The starting design is a 94-residue helical minibinder that sits with its third helix against the target, an HTH arsR-type domain-containing protein from Pseudomonadota. All structures and binding effects here are computed, not measured.

Target sequence: MRPSTRKPSPEPAGTSAELMESASEAAAELLKAMANPQRLRVLCLLVEREMSVGEINALVPISQSALSQHLAVLRENNLVATRREAQTVFYSVADGTVHDVIEVLHRNLCGPAQG

Starting design: MSLFERAEEIMNEVFEILEENLGDSSLFDELFVSPPYNGLEYLRYLAENENITEEEFKEIVKEIIDEFEDLKEKLGDEYEDFINEIIEFLERYL

Target residues are always marked as such; all others are the binder's. Along helix 3, P35 and N38 meet target S68, E41 hydrogen-bonds to the backbone of target V89, and Y42 and Y45 lie on the helix carrying target G54. From helix 1, M11, N12 and F15 gather around target Q87, in a loop. Helix 2 sets F32 against target R84 and V89, and V33 against target R75, while E67 in helix 4 hydrogen-bonds to target Q64.

Each step starts from the working design, the best so far.

Consider L to I at position 31. Does it raise, lower, or preserve binding?

Prediction: Preserves it. Neither side chain makes lasting contact with the target from this spot in helix 2, which probably explains the tie. L31 stays.

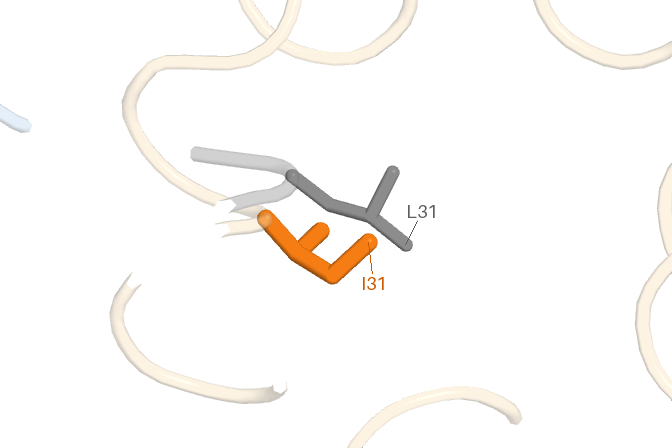
L to I at position 31, with the old side chain gray and the new orange; target residues, blue in close-ups, are too distant to appear. Each close-up shows one of several predicted models, with close polar atoms joined by dashes; the description keeps to bonds found in a majority of the models.

Would F to M at position 15, with Y to K at position 45, make the binder hold the target any differently?

Prediction: Yes, more weakly. M15 still rests on target Q87. Y45 covers target G54, E55 and A58, but K45 misses the last. A broad ring may suit this helix surface better than a flexible chain, though either swap could be responsible. Both are dropped.

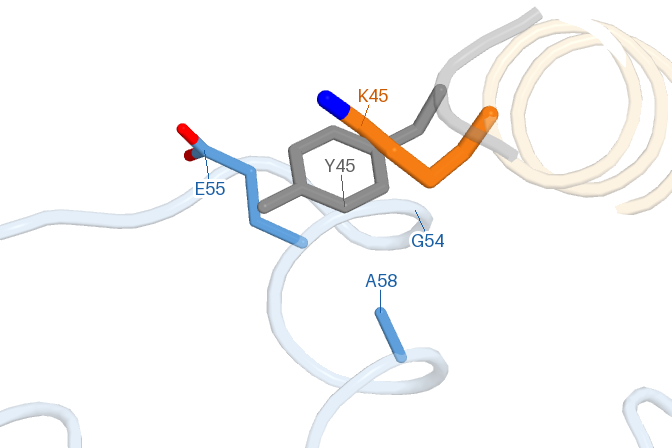
Y to K at position 45, beside target G54, E55 and A58.

Is the variant with E to P at position 41 a poorer binder than the working design?

Prediction: Yes, far poorer. E41 lies against target T88 and bonds to the backbone of target V89, whereas the proline variant cannot be placed reliably. Proline lacks a polar side chain and may also distort helix 3. E41 stays.

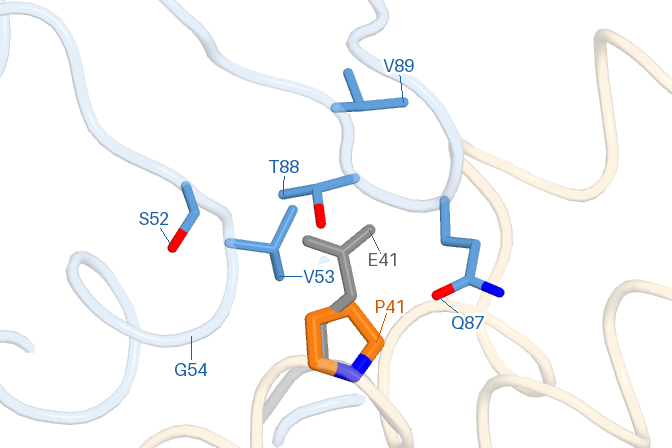
E to P at position 41, near target V53, T88 and V89.

Consider E to K at position 13 and N to E at position 38. Do they raise, lower, or preserve binding?

Prediction: They raise it. Position 13 has no regular target contact either way. E38 keeps asparagine's contact with target V53 and hydrogen bond to target S68, and adds a bond to target Y91. Its longer reach is the likely benefit, although the swaps are not tested separately. Both join the working design.

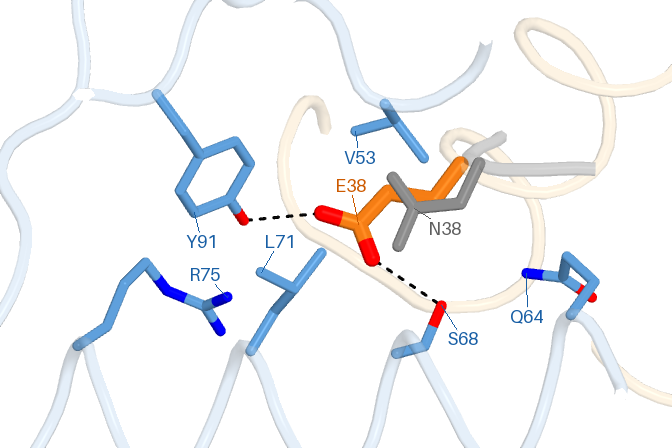
N to E at position 38, among target V53, S68 and Y91.

Would D to Y at position 29, with E to S at position 67, change binding?

Prediction: Yes, it weakens. D29 in helix 2 forms a salt bridge with target R84, which uncharged tyrosine only grazes. E67 by now just brushes target Q64 and S65, and serine loses even that. The broken charge pair is a plausible cause. Neither swap is kept.

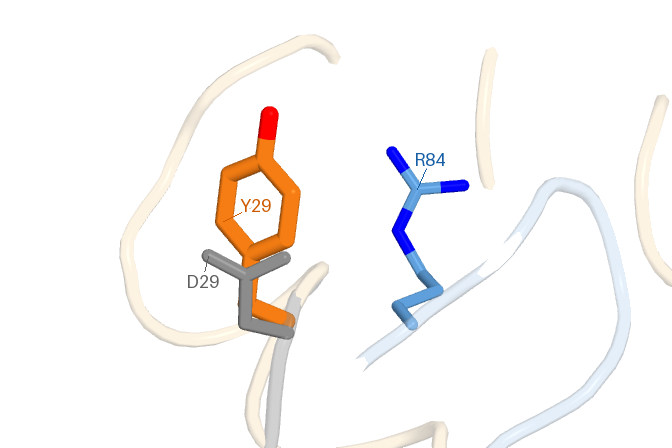
D to Y at position 29, beside target R84.

Does E to Q at position 67 make a poorer binder?

Prediction: No, a better one. Where glutamate only skims the surface, glutamine hydrogen-bonds to target Q64. An amide can both donate and accept hydrogen bonds, which may make it a better partner for another amide. Q67 is carried forward.

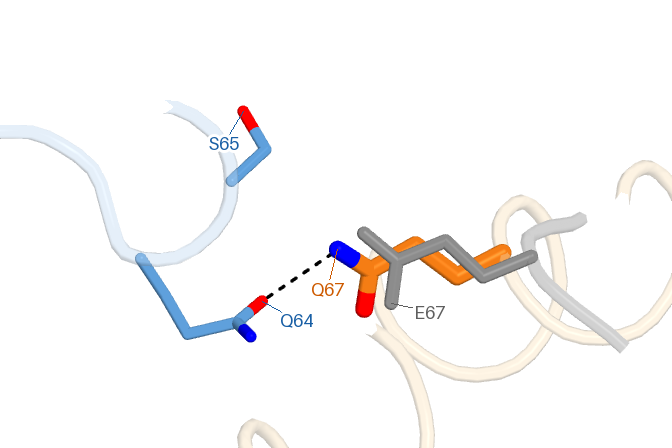
E to Q at position 67, beside target Q64 and S65.

Consider E to D at position 41 and Q to L at position 67. Does binding rise, fall, or hold?

Prediction: It falls. The shorter D41 bonds to the backbone of target V53 and G54 instead of target V89. Nonpolar L67 gives up the bond to target Q64, and R44 loses its bond to target Q87. Any of these could contribute, and both swaps are dropped.

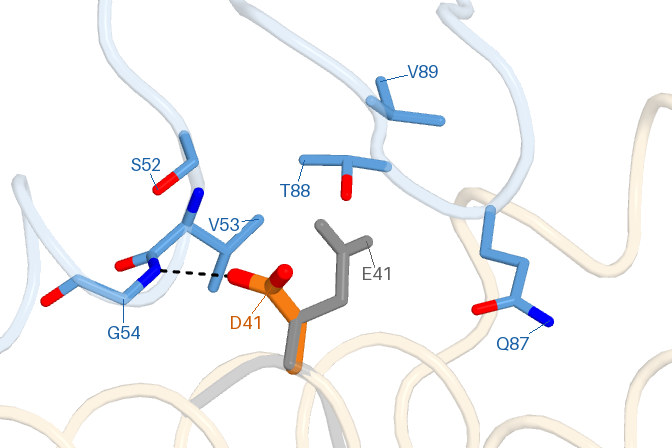
E to D at position 41, among target V53, G54, T88 and V89.

Would F to L at position 32, with Y to H at position 42, make the binder hold the target any differently?

Prediction: Yes, more strongly. L32 touches target R84 and V89 more lightly than phenylalanine does, and neighboring V33 now reaches target V89. H42 keeps tyrosine's contacts with target N57 and Q64 and adds a hydrogen bond to the former. Smaller side chains may let the surfaces settle together, though neither swap can be credited alone. Both are kept.

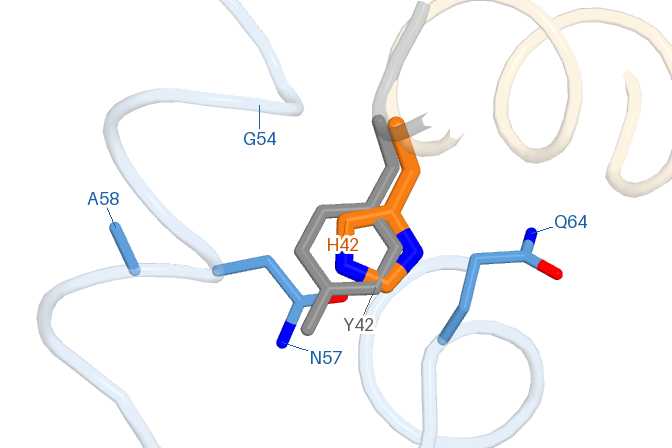
Y to H at position 42, near target N57 and Q64.

Is the variant with P to D at position 35 and Y to H at position 37 a poorer binder?

Prediction: Yes, a poorer one. D35 gains hydrogen bonds to target Q64 and S65 but loses proline's fit against target S68. H37 loses tyrosine's bond to the backbone of target Q87. The new bonds apparently fail to repay the losses, so P35 and Y37 stay.

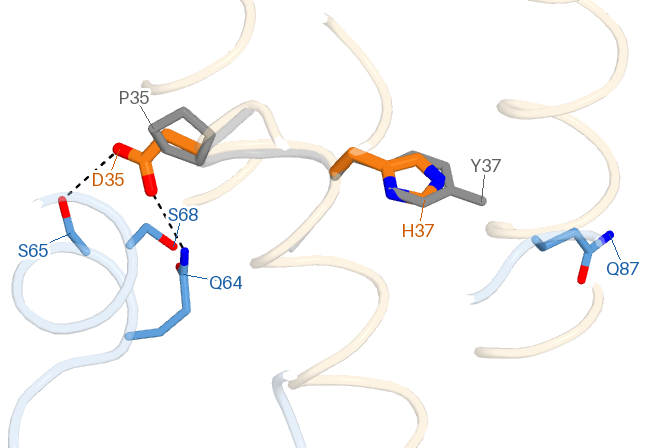
P to D at position 35 and Y to H at position 37, with target Q64, S65, S68 and Q87.

Consider R to Y at position 44. Does it raise, lower, or preserve binding?

Prediction: Preserves it. In the working design, R44 of helix 3 only grazes target T88, so little seems lost when tyrosine finds no lasting partner. R44 stays.

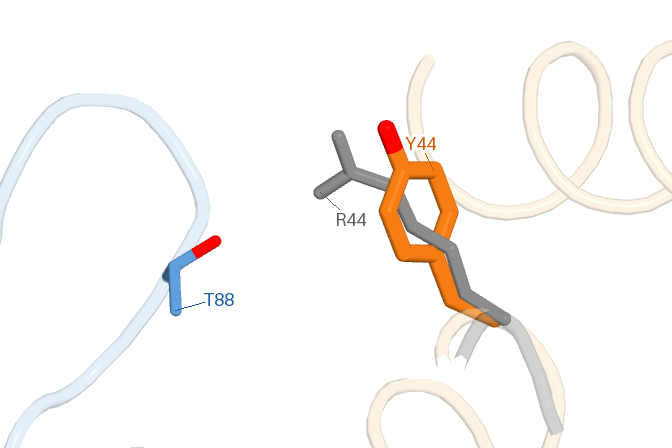
R to Y at position 44, near target T88.

Would V to D at position 33 change binding?

Prediction: Yes, it weakens greatly. Aspartate gains a salt bridge and a backbone hydrogen bond with target R75, but loses valine's contact with target V89. Stripping water from a charge at this partly nonpolar site may cost more than the bridge returns. V33 stays.

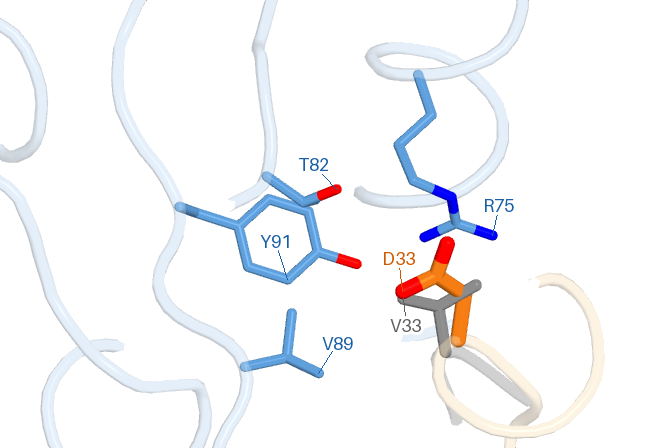
V to D at position 33, near target R75 and V89.

Do H to N at position 42 and Y to K at position 45 make a poorer binder?

Prediction: Yes, a poorer one. N42 still touches target N57 and Q64 but lacks histidine's hydrogen bond. K45 keeps only target G54, forming no salt bridge with nearby target E55. Both losses may matter, and neither swap is kept.

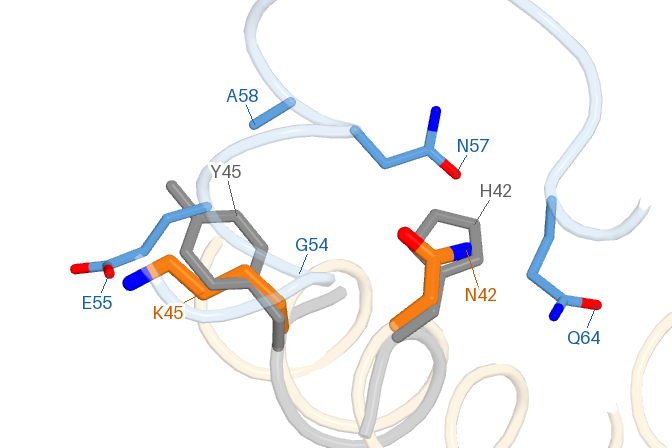
H to N at position 42 and Y to K at position 45, with target G54, E55, N57, A58 and Q64.

Consider V to E at position 33 and Q to D at position 67. Does binding rise, fall, or hold?

Prediction: It falls. E33 forms a salt bridge with target R75 and a hydrogen bond to target T82, but leaves target V89. D67 loses the bond to target Q64. An acid again seems a poor trade for valine, though D67 may share the blame. Both are dropped.

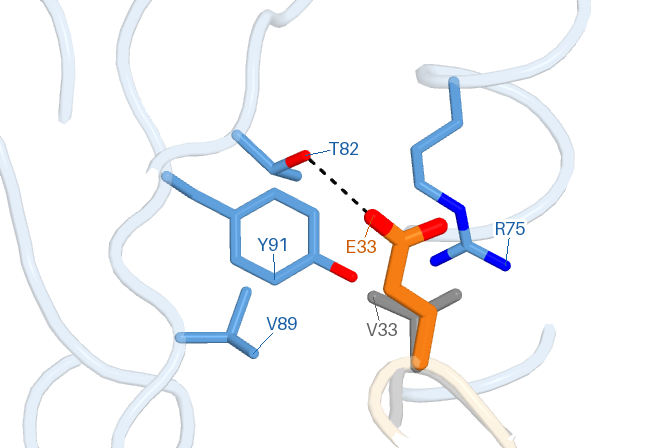
V to E at position 33, among target R75, T82 and V89.

Would N to Q at position 12, with E to N at position 41, change binding?

Prediction: No, essentially not. Q12 loses the hydrogen bond to target Q87. N41 shifts from target T88 and V89 to touch target V53 and bond to the backbone of target G54, which may compensate. The working design is unchanged.

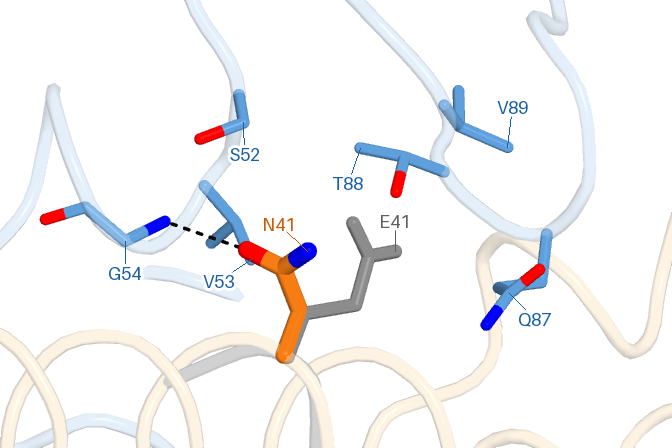
E to N at position 41, among target V53, G54, T88 and V89.

Is the variant with V to W at position 33 and E to F at position 41 a poorer binder?

Prediction: Yes, far poorer. V33 and E41 both meet target V89, and two large rings may crowd that strand. No trustworthy arrangement of the complex emerges, so contacts cannot confirm this. Both swaps are dropped.

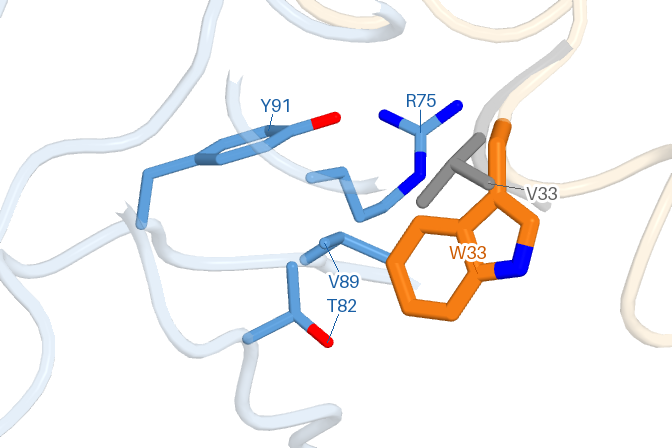
V to W at position 33, near target R75, T82 and V89.

Consider L to Y at position 32. Does it raise, lower, or preserve binding?

Prediction: Lowers it. Tyrosine presses on target R84 and V89, which leucine only brushes, and hydrogen-bonds to the arginine. However, V33 loses target V89, suggesting that the ring displaces a more useful contact. L32 stays.

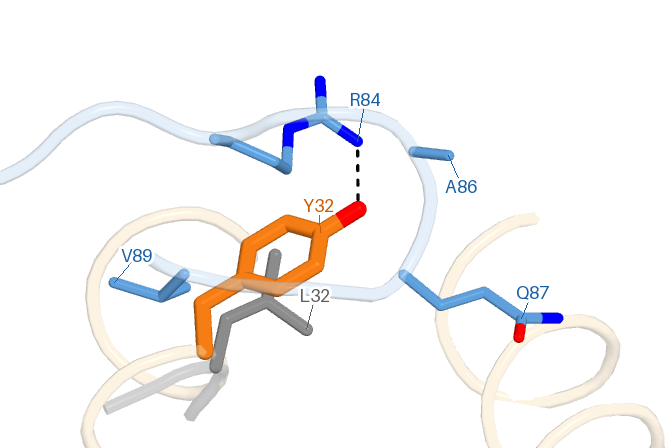
L to Y at position 32, beside target R84, Q87 and V89.

Would E to W at position 41 make the binder hold the target any differently?

Prediction: Yes, far more weakly. Tryptophan touches target V53, Q87 and T88, and bonds to the backbone of target Q87 instead of target V89. Despite these contacts, it is probably too bulky for a site lined with polar backbone groups. E41 stays.

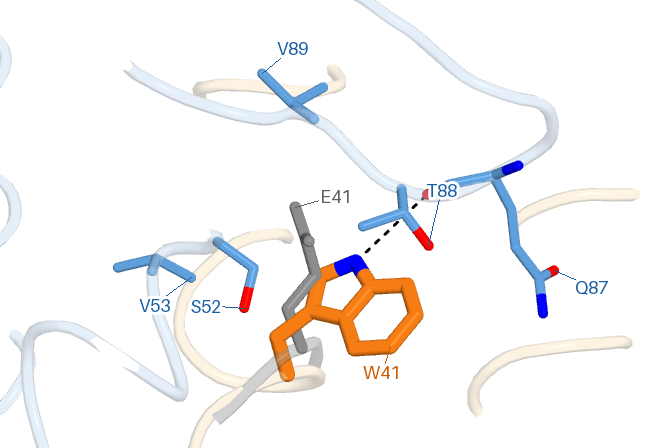
E to W at position 41, among target V53, Q87, T88 and V89.

Do F to V at position 15 and E to A at position 38 make a poorer binder?

Prediction: Yes, a much poorer one. V15 still meets target Q87 and A38 still meets target V53, but the hydrogen bonds to target S68 and Y91 vanish, and V33 slips off target V89. The missing bonds are a likely cause, though shrinking F15 may contribute. Neither swap is kept.

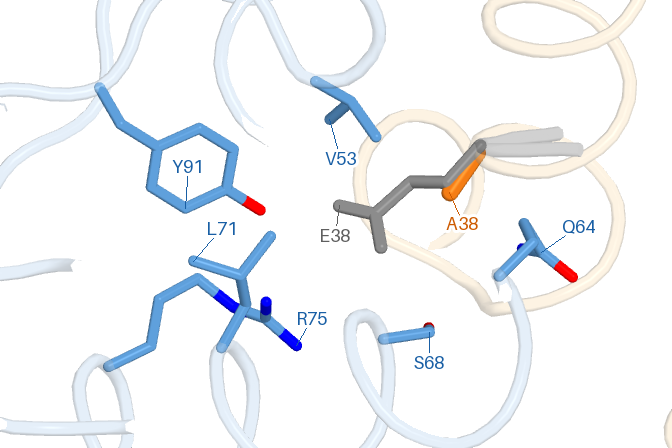
E to A at position 38, among target V53, S68 and Y91.

The best design overall carries K13, L32, E38, H42 and Q67. It is predicted to bind far better than the start, with a confidently modelled interface.

Final design: MSLFERAEEIMNKVFEILEENLGDSSLFDELLVSPPYEGLEHLRYLAENENITEEEFKEIVKEIIDQFEDLKEKLGDEYEDFINEIIEFLERYL

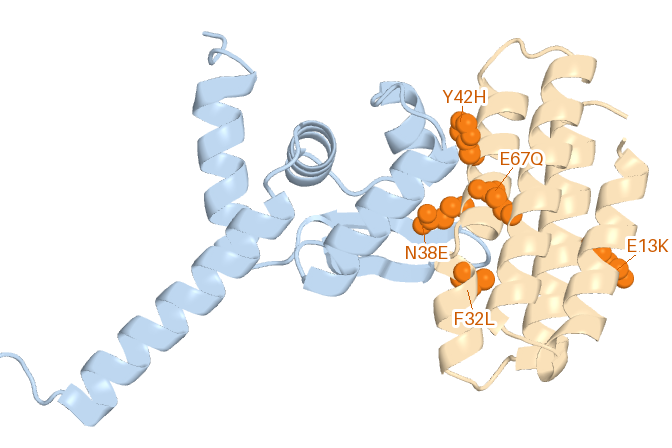
The final complex, with the target pale blue, the binder pale orange and side chains that differ from the start as orange spheres.

For this target, the predictions favor well-placed polar side chains: glutamate at 38 reaching target S68 and Y91, histidine at 42 for target N57, and glutamine at 67 for target Q64. Only the last gain is shown by a lone swap. Position 41 suits a modest polar side chain that bonds to target backbone, either glutamate or possibly asparagine.

Around these, the predictions favor compact nonpolar residues at 32 and 33 near target V89. Paired swaps also support keeping F15 and Y37 at target Q87, P35 on target S68, D29 opposite target R84, and Y45 across target G54, E55 and A58. They argue against proline or large rings at 41, acids at 33 and tyrosine at 32, even where such a swap adds a hydrogen bond or salt bridge.